The target is the nitrogenase-stabilizing/protective protein NifW from Exiguobacterium.

Target sequence: MDKSYFEGHEALIADVYRSFTRQFHALPTHRRTKRQLRNLAFSVIRQARPTYEERTVLYAYFAEFFRAVEEGQDEEIAFYKQIAQ

Starting minibinder: SAPSVEELERIFEEVKKVPDPQERVRAGKELFDLMFQSIDEAVRLVKELGSPAGREAIRRIKALGKRVVKAAGSSKHLAEFLLDGIDYLTASL

The predicted pose of the binder on its target:
Amino acid sequence: MDKSYFEGHEALIADVYRSFTRQFHALPTHRRTKRQLRNLAFSVIRQARPTYEERTVLYAYFAEFFRAVEEGQDEEIAFYKQIAQ
Amino acid sequence: SAPSVEELERIFEEVKKVPDPQERVRAGKELFDLMFQSIDEAVRLVKELGSPAGREAIRRIKALGKRVVKAAGSSKHLAEFLLDGIDYLTASL
């Protein structure tokens, strides 16, 4: 993914990521499956009522973040967390 | 207005012909953006009107999405995530 793709959207991503993290920590541990985390991301994005362009950016962000986590790519994980500050 | 399923299918055939891998990924993301537009309209028609055409469009767009995932190559992870997004949007129908 071209890292510049997220430029200009950092505030949006930060707001949605914060909501995702808050709701993730509210989940019981046994409900923290890969599918439930993806569904949580979709739900949080929908709650943000994004424009069409914003939704596309948010989907790409979470897709790449989840891929980086699944693959254990620590530098990429840090990059995506930095975007979401 | 949202593209027809036939337009989405034509765009997919054009995306497959793009020789440069980076341009092909960009074109694939644009195709998914358009598929989301058509899904949003179809879901609205089903929810508001009970539209059989809307249900058929959803079915055909999901089938197209599976074909896009199969063709995605190194972008398969992104394509699978986007297809999951379509499933999420249509889950209550």

Every structure and outcome here is a computed prediction, and none has been measured.

## Mutant 1

Q: The binder's Leu34, in helix 2, has no steady target contact, while its His77, in helix 4, rests against target Arg67. How do L34I and H77Q fare?

A: The calculation disfavors them, so the starting design remains the current lead. No reliable pose emerges to explain why.

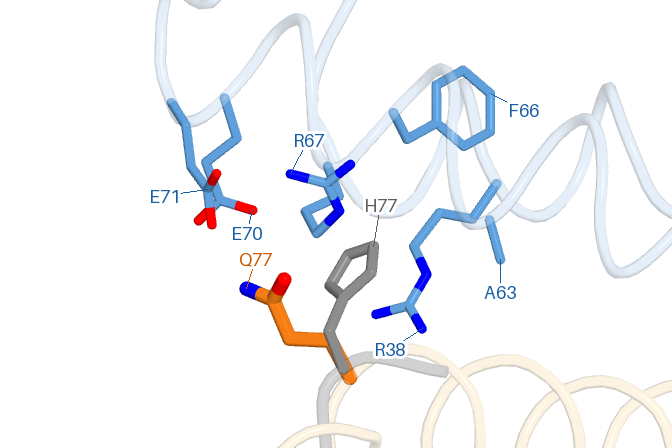
H77Q near target Phe66 and Arg67, with the old side chain gray, the new one orange and target residues blue. Each close-up shows one of several predicted models, with close polar atoms joined by dashes; the text counts only contacts that most of the models share.

## Mutant 2

Q: In helix 4, binder Phe81 nestles among target Phe42, Tyr59, Phe62, Ala63 and Phe66, and binder Asp84 forms a salt bridge with target Arg38. What follows from F81W and D84L?

A: The mutant is far inferior by the score and cannot be placed confidently. Tryptophan may crowd the aromatic patch, and leucine cannot pair with a charge.

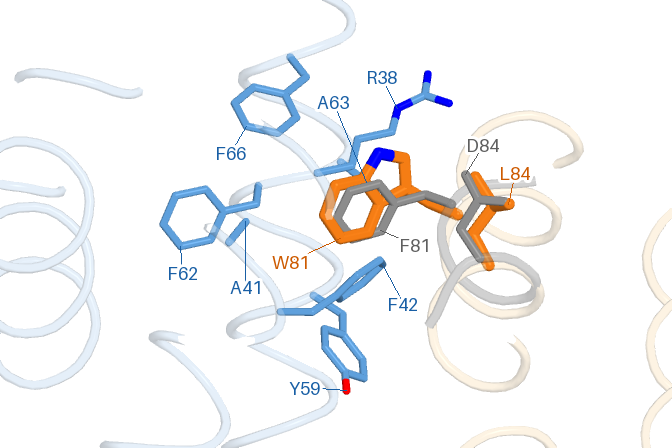
F81W and D84L beside target Arg38, Phe42 and Phe62.

## Mutant 3

Q: Binder Tyr88 lies against target Phe42 and Ser43, while binder Leu89 grazes target Arg55 and Tyr59. What about Y88F and L89V?

A: This pair is disfavored by the calculation. Without a dependable pose, neither the missing hydroxyl nor the shorter side chain can be blamed.

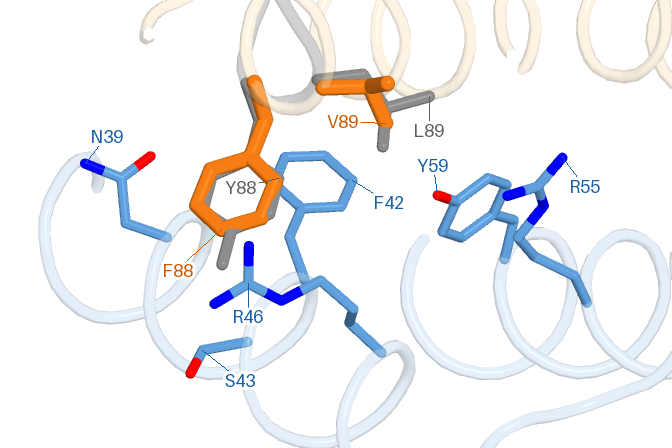
Y88F and L89V near target Phe42, Ser43 and Tyr59.

## Mutant 4

Q: Binder Gly85 only brushes target Phe42, and binder Leu89 is similarly peripheral. Do G85Y and L89S matter?

A: By the score, the mutant ties with the current lead, which stays. Tyr85 meets target Phe42 and Tyr59, but binder Leu82 leaves that tyrosine and Ser89 has no steady partner, so gains may cancel losses.

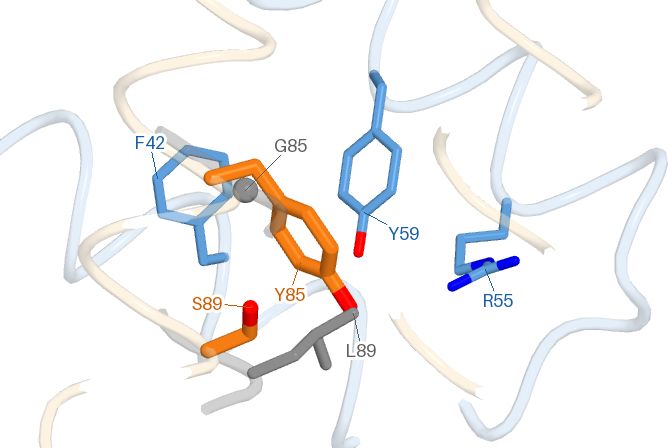
G85Y and L89S with target Phe42, Arg55 and Tyr59.

## Mutant 5

Q: Binder Phe36, in helix 2, leans on target Arg55 and Tyr59, and binder Asp84 pairs with target Arg38. How do F36N and D84E compare?

A: The calculation favors this mutant, making it the current lead. Asn36 touches only target Arg55, Glu84 keeps the salt bridge, and binder Tyr88 gains target Asn39. Glutamate's longer reach may suit the bridge, though neither mutation is tested alone.

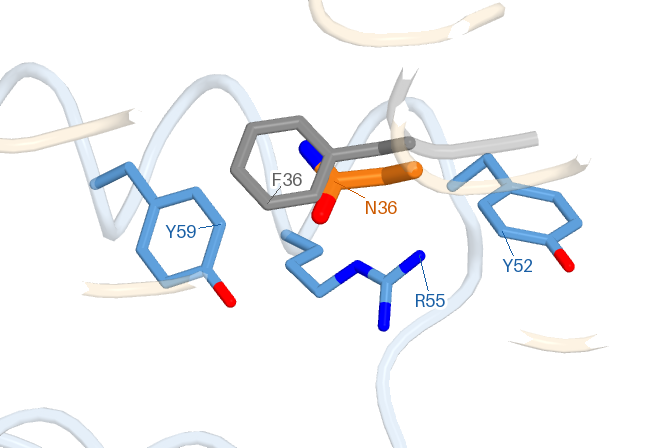
F36N beside target Tyr52, Arg55 and Tyr59.

## Mutant 6

Q: Binder Asn36 touches target Arg55, and binder Tyr88 covers target Asn39, Phe42 and Ser43. What do N36F and Y88D bring?

A: The result is inferior by the score. Phe36 regains target Tyr59, and Asp88 bridges to target Arg46 but abandons Asn39 and Ser43. The new charge pair may not repay that lost packing.

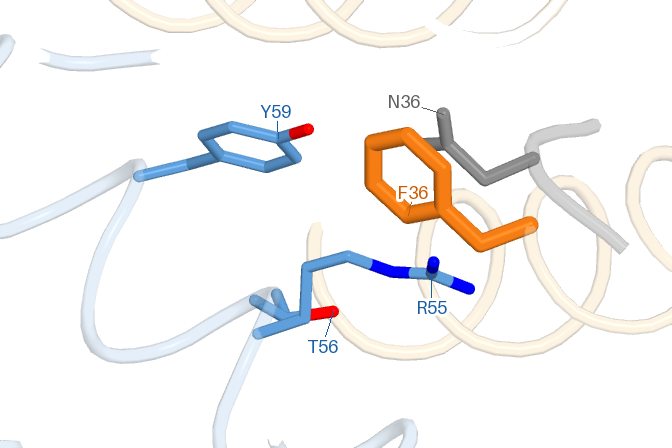
N36F against target Arg55, Thr56 and Tyr59.

## Mutant 7

Q: In helix 2, binder Asp33 now only skims target Tyr52 and Thr56, while binder Tyr88 still covers target Asn39, Phe42 and Ser43. What happens with D33T and Y88R?

A: Strongly favored by the calculation, this becomes the current lead. Thr33 fits against target Tyr52 and Glu53 and hydrogen-bonds to Thr56, while binder Arg88 hydrogen-bonds to target Asn39. Binder Lys29 also gains a salt bridge to target Glu53. Removing a negative charge near that glutamate plausibly helps, but credit cannot be divided.

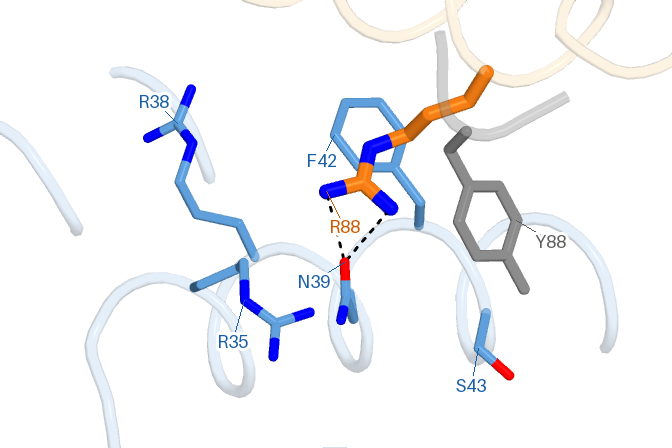
Y88R among target Arg38, Asn39 and Phe42.

## Mutant 8

Q: Binder Ile39 scarcely reaches target Arg55, whereas binder Phe81 fills the target's aromatic patch. Where do I39Y and F81M leave the design?

A: It is far inferior by the score, with no trustworthy pose. Losing the ring at 81 is a plausible cause, as is added bulk at 39.

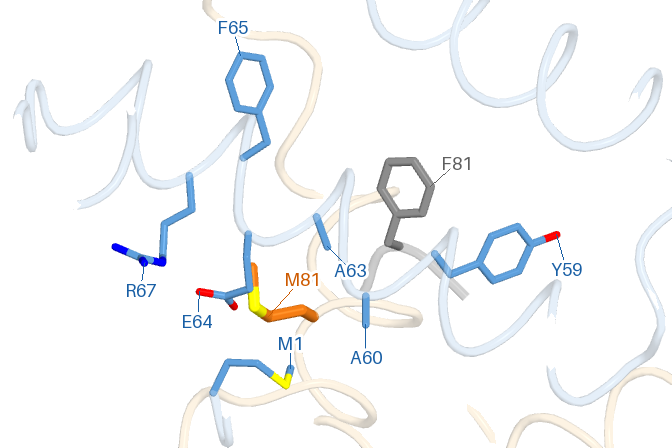
F81M, overlaid on the earlier design's pose, near target Tyr59, Ala60 and Ala63.

## Mutant 9

Q: Binder Gln37 rests on target Tyr52, and binder Phe81 sits among the target's rings. How are Q37F and F81L received?

A: The calculation disfavors them. Phe37 keeps the same partner, while Leu81 loses target Tyr59 and Phe66, suggesting that leucine is too small to span the patch.

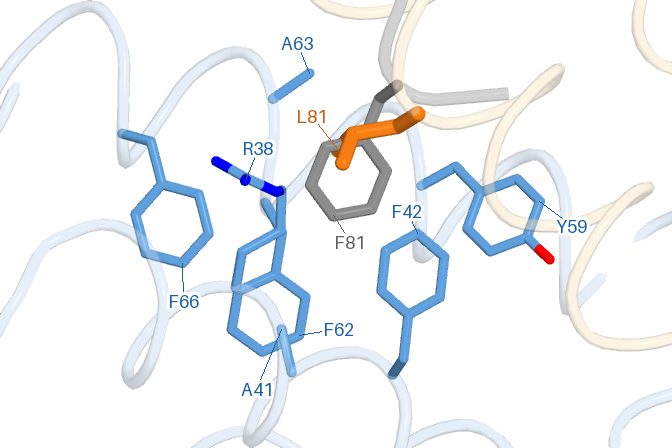
F81L amid target Phe42, Tyr59, Phe62 and Phe66.

## Mutant 10

Q: Binder Lys29 contacts target Tyr5 and pairs with Glu53, and binder Glu84 pairs with target Arg38. What is the effect of K29E and E84D?

A: By the score, the mutant is markedly inferior. Asp84 keeps its bridge, but Glu29 retains only packing against target Tyr5. An acid near target Glu53 is probably unwelcome, and the shorter reach at 84 may contribute.

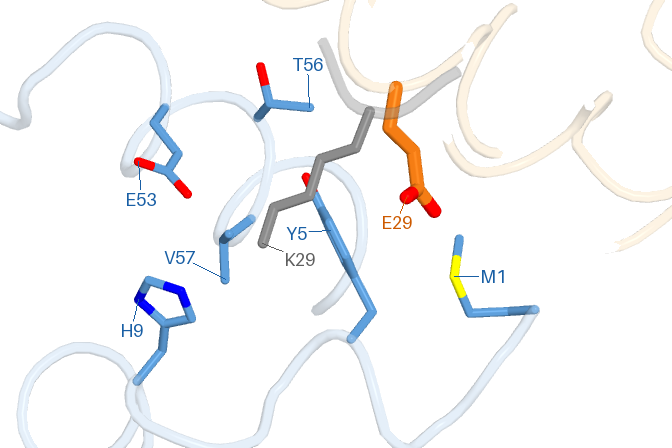
K29E near target Tyr5, Glu53 and Thr56.

## Mutant 11

Q: The binder's Thr33 and Arg88 hydrogen-bond to target Thr56 and Asn39, respectively. What comes of T33N and R88E?

A: They are heavily disfavored by the calculation. Those hydrogen bonds vanish, and a new salt bridge from Glu88 to target Arg46 apparently cannot compensate.

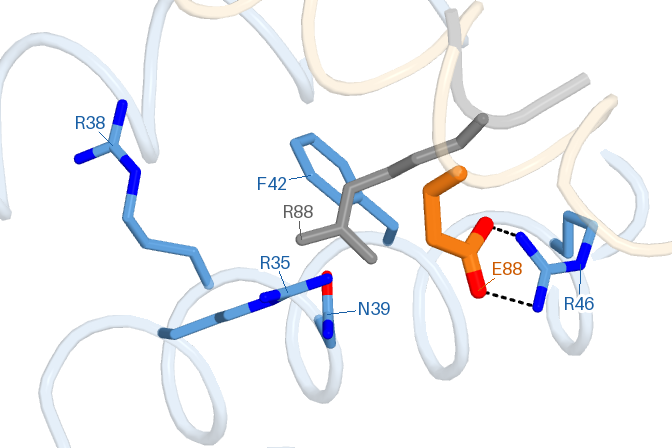
R88E with target Asn39, Phe42 and Arg46.

## Mutant 12

Q: Binder Thr33 sits against target Tyr52, Glu53 and Thr56, and binder Glu84 against target Arg38 and Phe42. How do T33K and E84D perform?

A: This mutant is far inferior by the score. Asp84 holds its contacts. Lys33 bridges to target Glu53, but binder Lys29 loses its own bridge there, so threonine's hydrogen bonds seem to be surrendered for little gain.

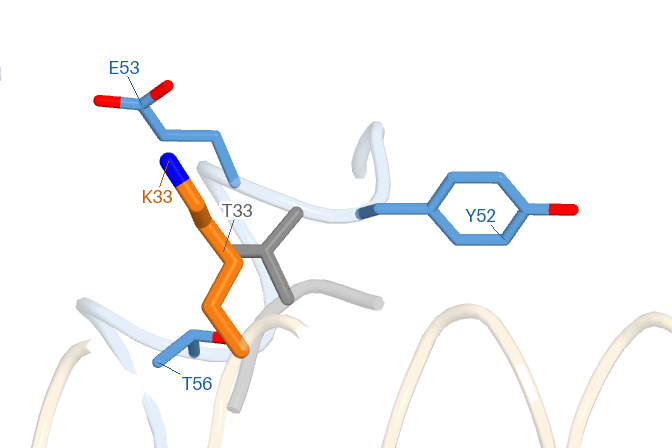
T33K facing target Tyr52, Glu53 and Thr56.

## Mutant 13

Q: Binder Lys29 engages target Tyr5 and Glu53, while binder Asn36 hydrogen-bonds to target Arg55 and Thr56. What if K29L and N36F make both hydrophobic?

A: Superior by the score, the mutant becomes the current lead. Leu29 lies against target Tyr5 and Thr56, and Phe36 against target Arg55, Thr56 and Tyr59. Binder Arg26 adds a salt bridge to target Asp2 and a hydrogen bond to Ser4. Together these gains appear to outweigh the lost polar contacts.

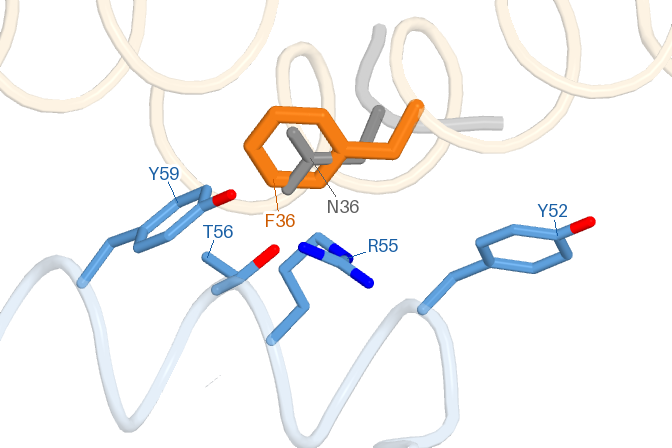
N36F alongside target Arg55, Thr56 and Tyr59.

## Mutant 14

Q: Binder Phe36 spans target Arg55, Thr56 and Tyr59, and binder Gly85 grazes target Phe42 and Tyr59. What do F36V and G85N do?

A: The calculation strongly disfavors them. Asn85 hydrogen-bonds to target Tyr59, but Val36 hardly reaches the target. Valine may be too short, although asparagine could also disturb the fit.

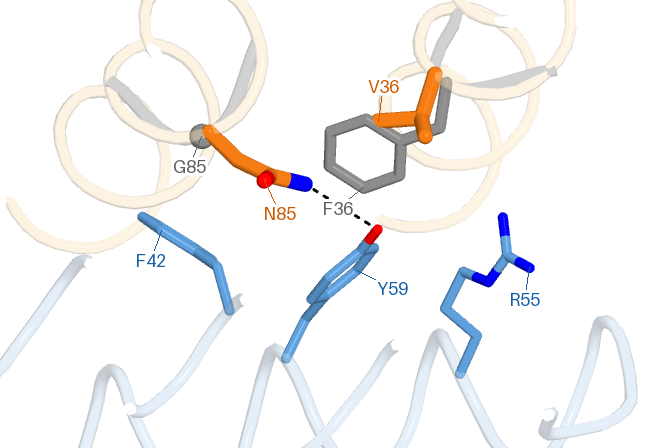
F36V and G85N near target Phe42, Arg55 and Tyr59, with the old binder overlaid on the new pose.

## Mutant 15

Q: Binder Phe81 occupies the aromatic patch, and binder Glu84 pairs with target Arg38. How does the design respond to F81G and E84L?

A: It becomes greatly inferior by the score. Gly81 makes only glancing contact, and Leu84 keeps target Phe42 but has no salt bridge. Either loss could account for the drop.

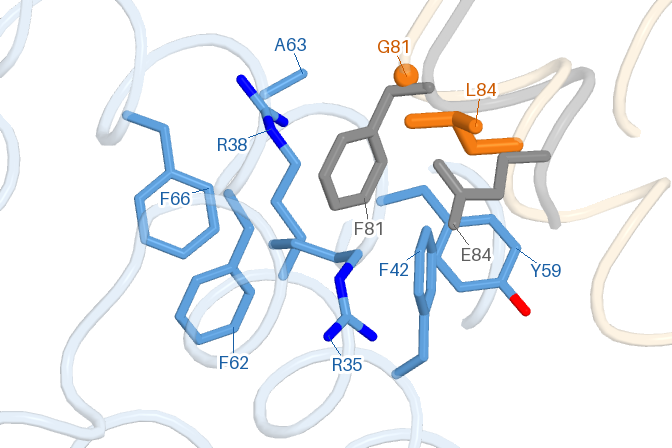
F81G and E84L opposite target Arg38, Phe42 and Phe62.

## Mutant 16

Q: Binder Leu29 touches target Tyr5 and Thr56, and binder Thr33 meets target Tyr52, Glu53 and Thr56. What about the reversions L29K and T33D?

A: They are sharply disfavored by the calculation. Lys29 touches only target Tyr5. Asp33 still hydrogen-bonds to target Thr56 but loses its packing, which suggests that the hydrogen bond alone is insufficient.

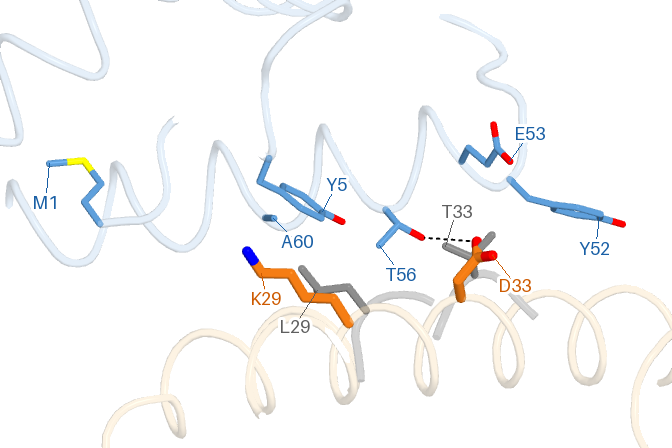
T33D and L29K near target Tyr5, Glu53 and Thr56.

## Mutant 17

Q: Binder Leu29 rests on target Tyr5 and Thr56, while binder Asp40 hydrogen-bonds to target Tyr52. How do L29V and D40E fare?

A: The mutant is inferior by the score. Both positions keep their partners, Val29 adds target Met1, and Glu40 bridges to target Arg55. The binder's Leu82 and Leu89 lose some packing, but the contacts offer no clear explanation.

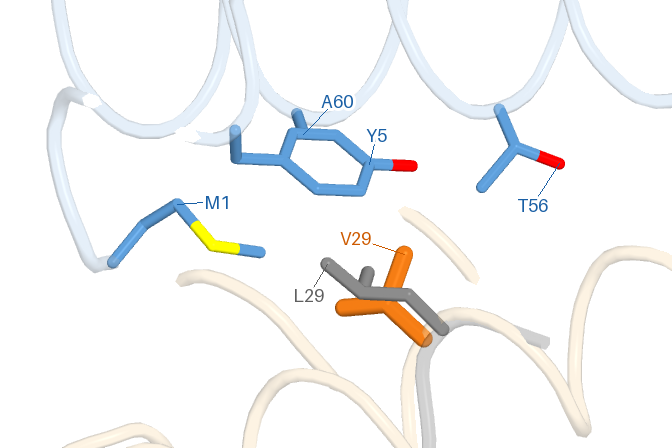
L29V beside target Met1, Tyr5 and Thr56.

## Mutant 18

Q: Binder Arg26 engages target Asp2, Ser4 and Tyr5, and binder Phe36 covers target Arg55, Thr56 and Tyr59. What changes with R26K and F36L?

A: The calculation has no real preference, and the current lead stays. Lys26 loses steady contact, Leu36 meets target Tyr52 and Arg55, and binder Phe32 takes up target Thr56 and Tyr59, perhaps compensating.

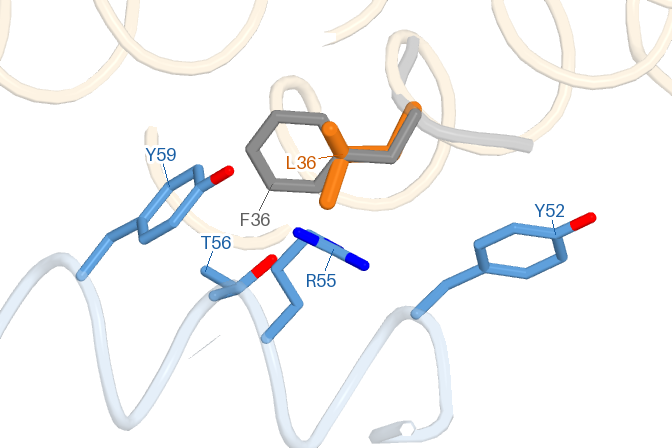
F36L with target Tyr52, Arg55 and Tyr59.

## Mutant 19

Q: Binder Leu89 touches target Arg55, while binder Ala91 has no steady partner. Do L89E and A91R make a difference?

A: The mutant is about level by the score and is not kept. Glu89 bridges to target Arg46 and Arg91 stays unengaged, so this end of helix 4 seems tolerant.

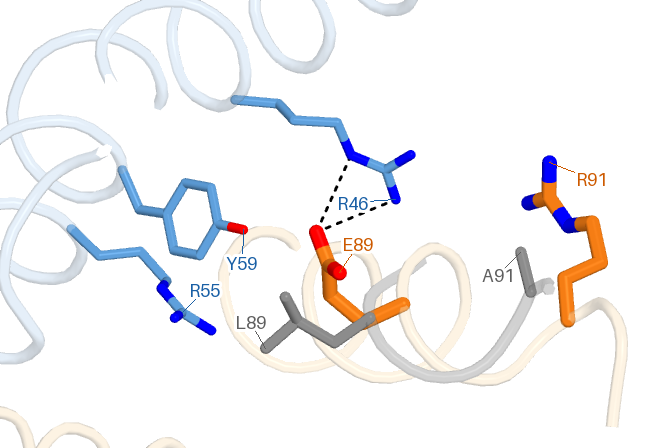
L89E and A91R with target Arg46, Arg55 and Tyr59.

## The best design

Mutant 13 is the best overall, far superior to the start by the score and with a confidently predicted interface. It carries K29L, D33T, D84E and Y88R, with Phe36 restored.

Final sequence: SAPSVEELERIFEEVKKVPDPQERVRAGLELFTLMFQSIDEAVRLVKELGSPAGREAIRRIKALGKRVVKAAGSSKHLAEFLLEGIDRLTASL

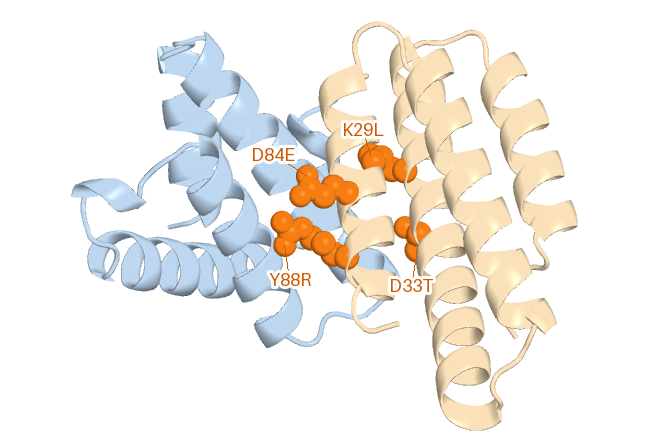
The final complex, with the target pale blue, the binder pale orange and side chains that differ from the start as orange spheres.

## What NifW wants from a binder

Because mutations come in pairs, single-position preferences are inferences. On binder helix 4, the predictions favor phenylalanine at 81 for the target's aromatic patch, glutamate at 84 for target Arg38, and arginine at 88 for target Asn39 and Phe42.

On helix 2, they favor a small, neutral threonine at 33 that both packs and hydrogen-bonds, and leucine at 29 against target Tyr5 and Thr56. Position 36 accepts phenylalanine, leucine or asparagine, depending on the other residues present.

The predictions disfavor designs that replace the binder's Phe81 or Thr33, remove the acid at 84, put valine at 36, or place acids at 29 or 88. A new salt bridge does not in itself ensure better predicted binding, especially when packing is lost with it.